User: The target is 4-hydroxybenzoyl-CoA thioesterase from Azospirillum.
Target sequence: MPAFVTQRAVRFSDCDPAGIVYFPRCFDLMNGVVEDWWTAMGFPWRTTIPERRLGLPTAVMTTEFLAPSFLGDPLTCSLTVVRIGGASLDLRHEVRSDGQLRFRAAQTVVCTSLDTHKSQPWPEDVRSAFAAYLESPHAHDPSA
Starting antibody Fv, HC then LC, each chain numbered sequentially from its first residue: VH: QVQLQESGPGLVAPSQSLSITCTVSGFSLSEYEVNWVRQPPGKGLEWLGMITLTGTTDYNSALKSRLSISKDNSKSQVFLKMNSLHTDDTARYYCARAYNYVFVYWGQGTTVTVSS VL: DIVLTQSPASLSASVGETVTITCRASGNLNGRVAWYQQKQGKSPQLLVYYASNLADGVPSRFSGSGSGTQYSLKINSLQPDDFGSYYCQHIDDKITFGGGTKLEIK

Predicted starting complex, target first:
Amino acid sequence: MPAFVTQRAVRFSDCDPAGIVYFPRCFDLMNGVVEDWWTAMGFPWRTTIPERRLGLPTAVMTTEFLAPSFLGDPLTCSLTVVRIGGASLDLRHEVRSDGQLRFRAAQTVVCTSLDTHKSQPWPEDVRSAFAAYLESPHAHDPSA
Amino acid sequence: QVQLQESGPGLVAPSQSLSITCTVSGFSLSEYEVNWVRQPPGKGLEWLGMITLTGTTDYNSALKSRLSISKDNSKSQVFLKMNSLHTDDTARYYCARAYNYVFVYWGQGTTVTVSS
Amino acid sequence: DIVLTQSPASLSASVGETVTITCRASGNLNGRVAWYQQKQGKSPQLLVYYASNLADGVPSRFSGSGSGTQYSLKINSLQPDDFGSYYCQHIDDKITFGGGTKLEIK
């Protein structure tokens, strides 16, 4: 399965007073996974965004919270490319602990210019790198 | 198993609106996009539009002003609406599940005839 | 928008023959091509995606190839079940289909 996979741990700052992950932190965690993914592709945000003047706003995000996560839980975060548009990108996030799906999300990112704030085509080298994370149309089955 | 099934009106008068429902099973609309494709009698395939897993839509630019696609994830249904029908909108209408614009699973299609 | 021109528009061949269907594009497709088979009265079925990858369950006598602006679908050793229409498709957010090639028994 051609997913980007990274590991996280639930930290104290991610939790409410009961030691349960506070839901806005799930979004920060997923954003960090996207950033790490871009770094793994050779396009770290620290240099790529300012040098190429790319904005990467999230246009739409849908999230399902399926089970609670607790302070200290190990999290396996997987990111898959679902759809590569000319100026957009659809991603699937799955976050698991000990094999149990804790939450998942679908995210649409739009490529924008930081100079004009309008959408623009992905740079070709970036677009080509996204393709490595597409699944086979026939190999994709829903997993538990 | 993955299945899609179209349900439509059969016969519709010109200038009226078309509504077709695609009912899906074996997958979640929160995970996959659904596309609409039509085929006039004896002619080729024409893409109409789609709705993504996040609910965004896109349409064939030539037909965009007349099309609306929506869905209800809880009912496993996708809806196609086309306004201001012409007789050349007579076609078999398909819904299909796609992954990165590749159409693996197709419904049987439903025939819509636009005639006075 | 990209225009896809399929050739030939129709083709007659005998069981056991090898045929090739072509899809020419008005611009570079970068291998983003799918091929579909449609038998009379049936829904289209995926044969090939990303120019050369065979879809699950498709016999190995089908193959796709090409690059840039020209792509081909080859059918070795035609079987009776292979007769029907074939369509190429640009895998893009501006989805287009070729006009089709009808493959008939000679």
Every structure and every outcome discussed here is computed by a model; none has been measured in a laboratory. Trial 1 makes three swaps: T56I and D58E in HC CDR-H2, and N30D in LC CDR-L1. How does it fare?

Model: Predicted affinity is higher than the starting design's, so all three swaps carry forward. HC Thr56 only grazes target Val60, whereas Ile56 rests against Val60 and Thr108. A larger, nonpolar side chain probably suits that spot better. HC residue 58 has no lasting contact before or after, and LC Asp30 ends up near target Glu124, a like charge that offers no obvious benefit. Elsewhere, HC Arg97 gains a salt bridge with target Asp141, while HC Glu33 loses one with Arg83. The swaps come together, so Ile56 can't be given sole credit.

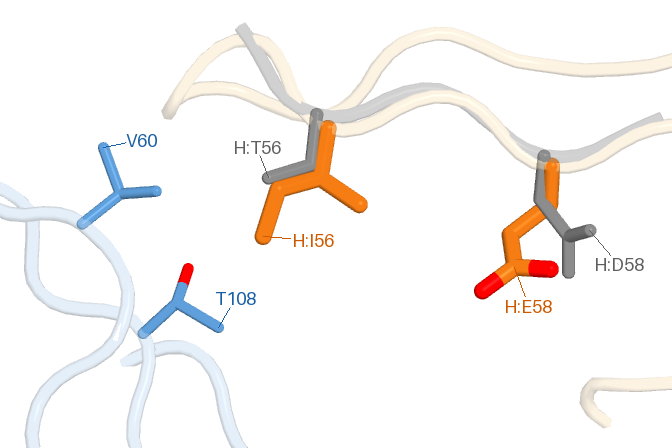
HC T56I and D58E beside target Val60 and Thr108, with the old side chains in gray, the new ones in orange and the target's residues in blue. Throughout, dashed lines are the polar contacts of just the one model drawn; the discussion ignores those that don't recur across predictions.

User: Trial 2 starts from that design and swaps Y32H in CDR-H1, A98S in CDR-H3 and, on the light chain, R32E in CDR-L1. What happens?

Model: This version is predicted to bind more tightly, and it becomes the current lead with all three swaps kept. LC Arg32 sits near target Arg127, positive beside positive; Glu32 forms a salt bridge with it instead. Reversing that charge is a likely contributor. HC Tyr32 has only glancing contact with Arg92, His140 and Asp141, while His32 makes a side-chain hydrogen bond to the backbone of Ala139. HC Ser98 touches nothing on the target, as Ala98 did. The salt bridge between HC Glu33 and target Arg83 also returns, though HC Tyr99 and Asn100 give up contacts around Val81 and Val82.

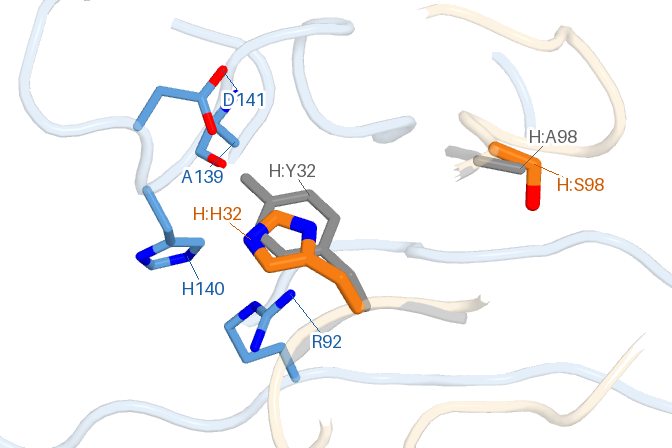
HC Y32H and A98S, shown with target Arg92, Ala139, His140 and Asp141.

User: Trial 3 puts in G26W from CDR-H1, T54Y from CDR-H2 and N100K from CDR-H3. Does the larger side chain at each position help?

Model: Predicted affinity is far lower, and the current lead stays. In the lead, HC Thr54 nestles against target Val60 and Ala106 and hydrogen-bonds to Thr108. HC Asn100 lies against Leu134, and its side chain hydrogen-bonds to the backbone of Ile84. HC Gly26 only skims Pro142. With the swaps in place, the model can't settle on a dependable placement, so there are no new contacts to interpret. Tyr is much bulkier than Thr, and crowding at position 54 is one possible reason, but the three swaps aren't separated.

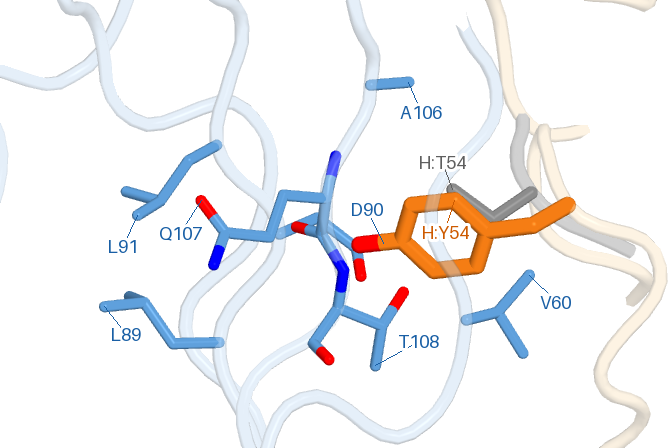
HC T54Y laid onto the earlier design's pose, near target Val60, Ala106 and Thr108.

User: Trial 4 tries E33D in CDR-H1, L53P in CDR-H2 and Y49R in the LC framework. The first keeps its charge. How does the set do?

Model: It is predicted to bind much more weakly, so nothing is carried forward. HC Glu33 has a salt bridge with target Arg83 in the lead, although it also sits near Asp90, a like charge. HC Leu53 fills a patch formed by Val82, Asp90 and Ala106, and LC Tyr49 leans on Pro137. The variant's pose is too uncertain to show what replaces these contacts. Asp is shorter than Glu and Pro is smaller than Leu, so lost reach and lost filling are both plausible, as is harm from the new positive charge at LC 49.

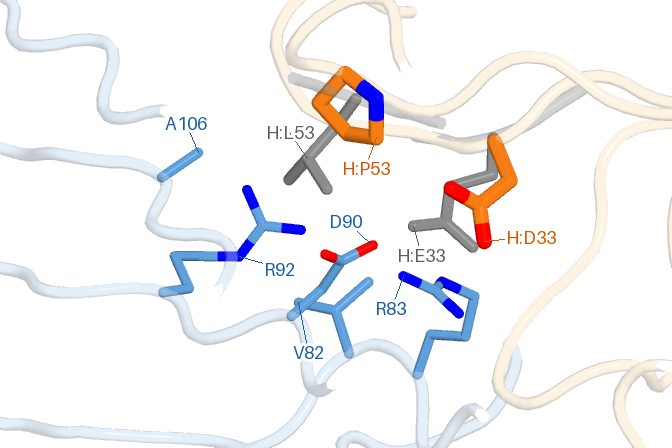
HC E33D and L53P laid onto the earlier design's pose, near target Val82, Arg83, Asp90 and Ala106.

User: Trial 5 stays within CDR-H3: Y99I, N100M and Y105F. What does the model say?

Model: Predicted affinity drops sharply, and the current lead is unchanged. HC Tyr99 lies along target Leu134, Glu135, Ser136 and Pro137, with a side-chain hydrogen bond to the backbone of Glu135. HC Asn100 bonds to the backbone of Ile84, and HC Tyr105 bonds to His138 and Asp141. All three replacements are less polar, so losing those hydrogen bonds is a reasonable suspicion. Once again the predicted placement is unreliable, which leaves that untested.

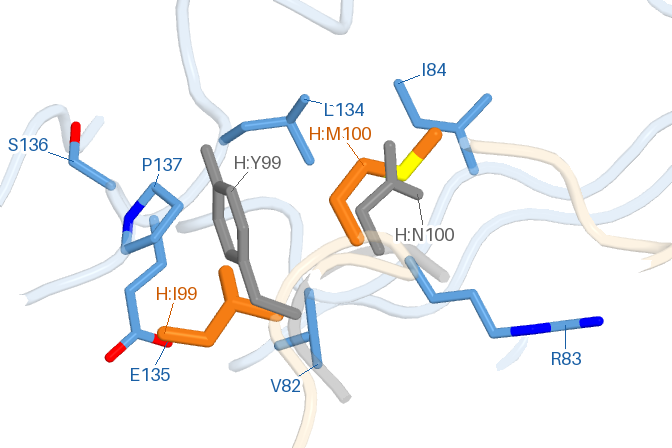
HC Y99I and N100M with target Ile84, Leu134, Glu135, Ser136 and Pro137.

User: Trial 6 also works in CDR-H3, with R97Y, V104S and Y105N. Is the loop tolerant of these?

Model: Not as a set: predicted affinity is lower, and the lead stands. HC Arg97 holds a salt bridge with target Asp141 and a side-chain hydrogen bond to the backbone of Pro137; Tyr97 has neither and rests on Pro142. HC Asn105 loses Tyr105's contacts with His138 and Asp141. HC Val104 and Ser104 both make only slight contact. Removing the positive charge that faces Asp141 probably costs something, though the loss at position 105 comes with it.

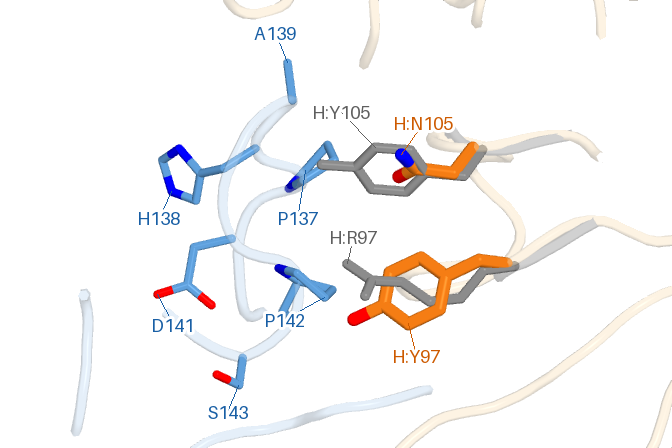
HC R97Y and Y105N near target Pro137, His138, Asp141 and Pro142.

User: In trial 7 the swaps are HC Y101G and Y105I, both in CDR-H3, plus LC Y49Q. What changes?

Model: The variant is predicted to bind far more weakly, and the lead remains. HC Tyr101 hydrogen-bonds to target Arg83 and lies over Arg83 and Gly85; Gly101 has no side chain to do this. Ile105 and LC Gln49 also lose their predecessors' contacts. The damage spreads around Arg83, where HC Met50, Thr52 and Glu58 all let go. A new salt bridge from LC Asp93 to Arg83 doesn't make up for it. Losing three aromatic side chains at once is the simplest explanation.

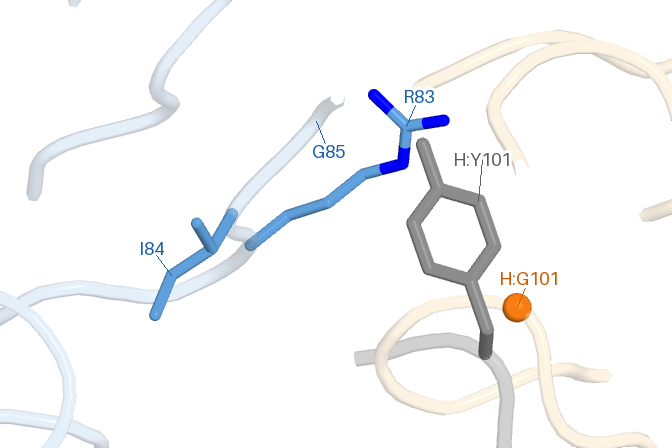
HC Y101G beside target Arg83, Ile84 and Gly85.

User: Trial 8 pairs Y99A and N100M in CDR-H3 with G26S in CDR-H1. How does that compare with the current lead?

Model: Much worse in predicted affinity, so the lead holds. HC Tyr99 and Asn100 again give way to side chains that can't form their hydrogen bonds to the backbone of target Glu135 and Ile84, and Ala99 is also far smaller than Tyr. That may be why the model finds no trustworthy pose. N100M has now failed in two sets, but both times Tyr99 changes as well, so neither position is isolated.

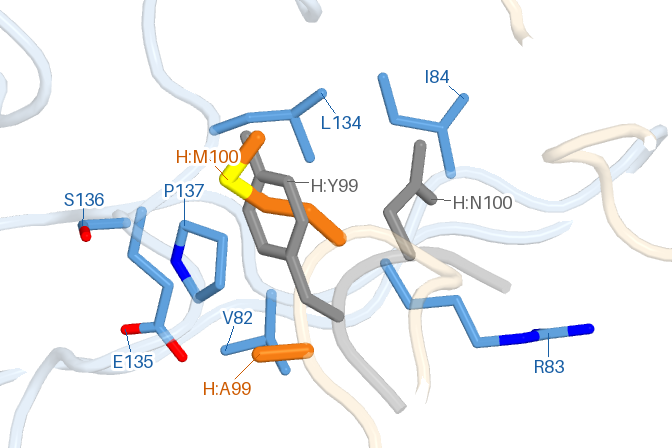
HC Y99A and N100M near target Ile84, Leu134, Glu135, Ser136 and Pro137.

User: Trial 9 turns to CDR-L3 with I91D and K94N, at positions that don't touch the target. Does it matter?

Model: It does: the pair is predicted to bind more weakly, and neither swap is kept. The new LC residues make no lasting contact either, so the direct contacts don't explain the result. What shifts is on the heavy chain, where Glu33 loses its salt bridge with target Arg83 and Met50 loses its contact there. An indirect effect is possible, but the model doesn't show how it would arise.

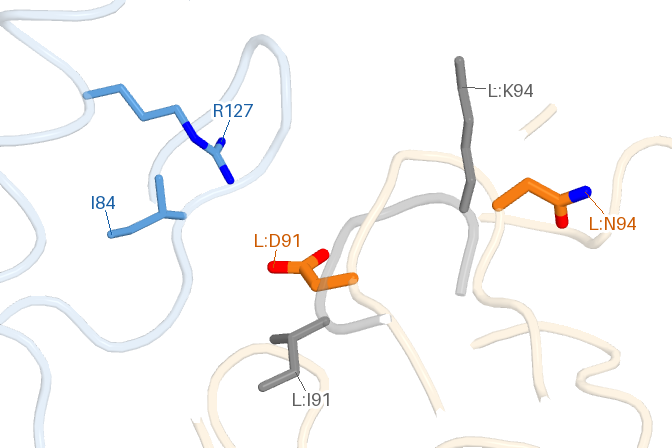
LC I91D and K94N, with target Ile84 and Arg127 for reference.

User: Trial 10 swaps E31L and H32Y in CDR-H1 and S98A in CDR-H3. The last two undo earlier swaps. What is the result?

Model: Predicted affinity is lower, so Glu31, His32 and Ser98 stay in the lead. HC Leu31 keeps the backbone hydrogen bond to target Arg92 but can't form Glu31's salt bridge with Arg104, which is a likely cost. HC Tyr32 gives up the bond to Ala139's backbone, yet reaches Asp141 and Ser143 with new hydrogen bonds. Residue 98 touches nothing in either form. More contacts at one position evidently don't guarantee a better prediction.

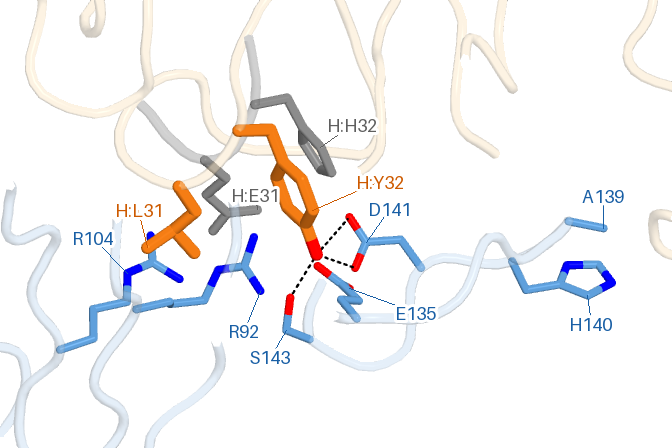
HC E31L and H32Y with target Arg92, Arg104, Ala139, Asp141 and Ser143.

User: Trial 11 brings in two tryptophans, E58W in CDR-H2 and R97W in CDR-H3, along with LC D56S in CDR-L2. Can aromatic surface replace charge here?

Model: Not in this combination: predicted affinity falls a long way, and the lead is kept. HC Glu58 has a salt bridge with target Arg83 in the lead, while Trp58 only brushes Arg83 and Ser88. HC Trp97 does cover His140, Asp141 and Pro142, but without Arg97's salt bridge to Asp141. LC Ser56 still contacts His138. Two charge pairings lost together probably outweigh the added aromatic surface.

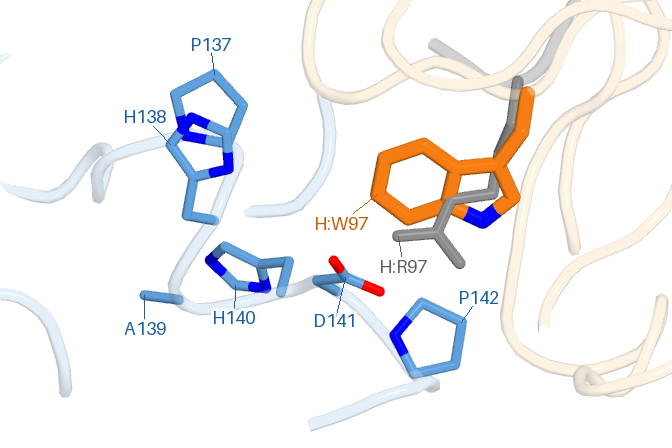
HC R97W among target Pro137, His140, Asp141 and Pro142.

User: Trial 12 makes just two swaps in CDR-H3, Y101V and Y105N. Where does it land?

Model: Roughly level with the current lead in predicted affinity, so the lead isn't replaced. HC Val101 loses all of Tyr101's contact with target Arg83 and Gly85, and Glu33's salt bridge with Arg83 goes too. HC Asn105, however, makes a side-chain hydrogen bond to the backbone of Ala139, and Arg97 gains one to the backbone of His138. These polar contacts may offset the losses. Neither tyrosine looks strictly essential, at least in this pairing.

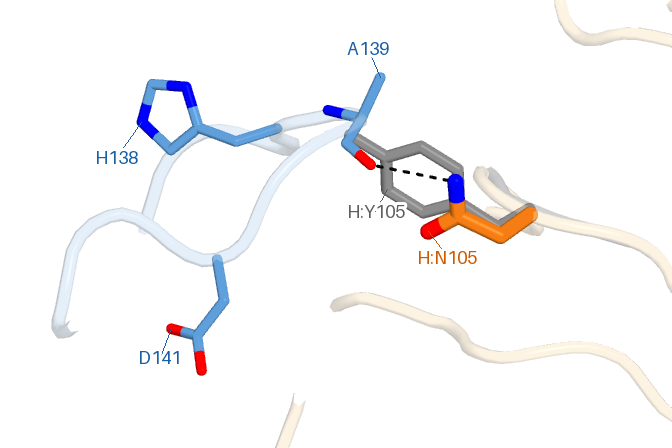
HC Y105N near target His138, Ala139 and Asp141.

User: Trial 13 combines R97N and Y101T in CDR-H3 with LC Y49F. What does that do?

Model: It is predicted to bind far more weakly, and the lead stays put. HC Asn97 and Thr101 both lose touch with the target, and the salt bridges from HC Glu33 and Glu58 to Arg83 vanish. LC Phe49 still rests on Pro137, so that contact survives. Asn carries no charge to pair with Asp141, which makes R97N a suspect, especially as losing Tyr101's contacts is tolerated in trial 12. That remains an inference across different sets.

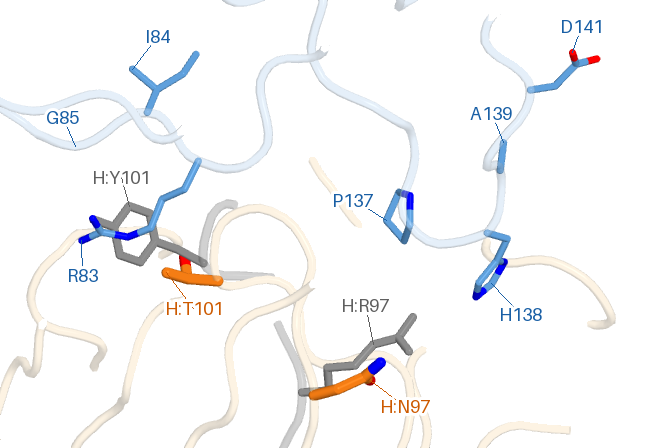
HC R97N and Y101T with target Arg83, Gly85, Pro137 and Asp141.

User: Trial 14 has HC Y99G and Y105W in CDR-H3, plus LC D56Y in CDR-L2. What is the outcome?

Model: Predicted affinity is about the same, and the current lead is retained. That is surprising from the contacts: HC Gly99 only skims target Val82 and Pro137, Trp105 touches nothing lasting, and Glu33 loses its salt bridge with Arg83. LC Tyr56 stays against His138, and HC Val102 now meets Pro137. These gains look modest, so the contacts don't fully explain the tie.

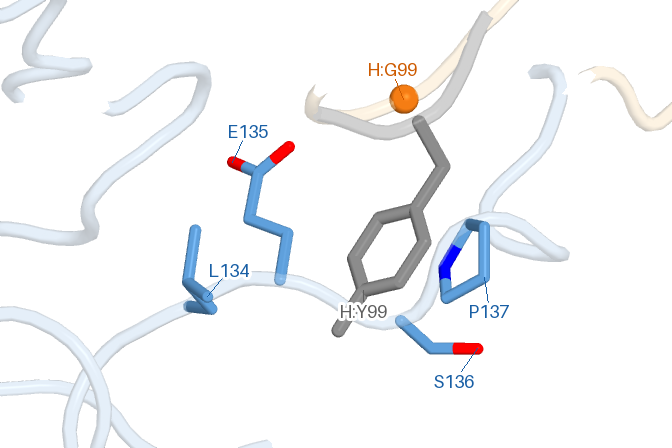
HC Y99G beside target Leu134, Glu135, Ser136 and Pro137.

User: Trial 15 is a pair of small trims: HC T52S in CDR-H2 and LC I95V in CDR-L3. Does either count?

Model: Together they do: predicted affinity is higher, and both swaps enter the lead. The contacts don't say why. HC Ser52 touches target Arg83 and Asp90 more lightly than Thr52 touches Arg83, and LC residue 95 is away from the target in both forms. HC Asn100 gains contact with Arg83, but Glu33's salt bridge there is lost, as is Ile56's contact with Val60.

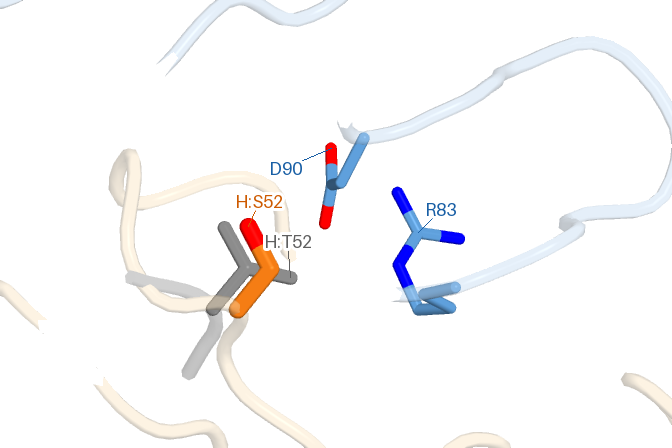
HC T52S beside target Arg83 and Asp90.

User: Which design is best overall, and what does it contain?

Model: The design from trial 15 is, with predicted affinity far higher than the starting antibody's. It carries Y32H, T52S, T56I, D58E and A98S in HC, and N30D, R32E and I95V in LC.
Final design, HC then LC: VH: QVQLQESGPGLVAPSQSLSITCTVSGFSLSEHEVNWVRQPPGKGLEWLGMISLTGITEYNSALKSRLSISKDNSKSQVFLKMNSLHTDDTARYYCARSYNYVFVYWGQGTTVTVSS VL: DIVLTQSPASLSASVGETVTITCRASGNLDGEVAWYQQKQGKSPQLLVYYASNLADGVPSRFSGSGSGTQYSLKINSLQPDDFGSYYCQHIDDKVTFGGGTKLEIK

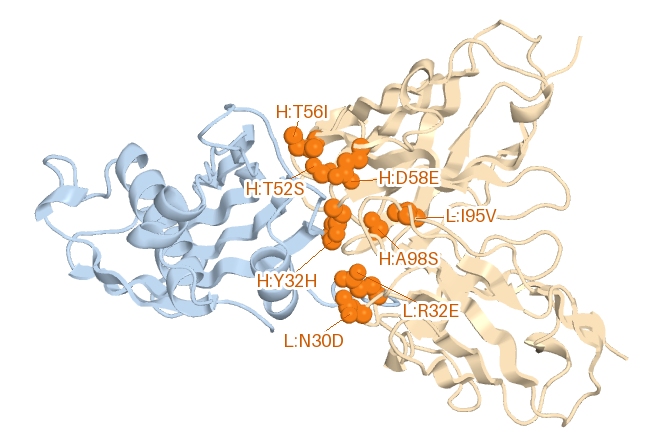
The whole final complex, with the target in pale blue, the binder in pale orange and the side chains that differ from the start as orange spheres.

User: What, then, does this target want from a binder?

Model: The predictions favor acidic side chains facing its arginines. In the final model, HC Glu58 pairs with target Arg83 and HC Glu31 with Arg104. LC Glu32 is favored over Arg near Arg127, although its salt bridge isn't among the final model's listed contacts. Conversely, a positive side chain at HC 97 suits Asp141: every set that replaces Arg97 scores lower, always with other swaps present.

In CDR-H2, they favor a compact Thr54 that can bond to Thr108, with nonpolar Leu53 and Ile56 beside it. HC Asn100, which bonds to the backbone of Ile84, is best left alone, since every set that changes it does much worse. The same goes for LC Tyr49 against Pro137, though even the Phe version falls in a mixed set.

HC Tyr99, Tyr101 and Tyr105 are useful but negotiable: each is replaced at least once without a predicted loss. What the predictions advise against is positive charge near Arg127, giving up the charge pairs at HC 58 and 97 for aromatic bulk, and changing several CDR-H3 contacts at once. Residues that don't touch the target deserve care too, as the CDR-L3 swaps show.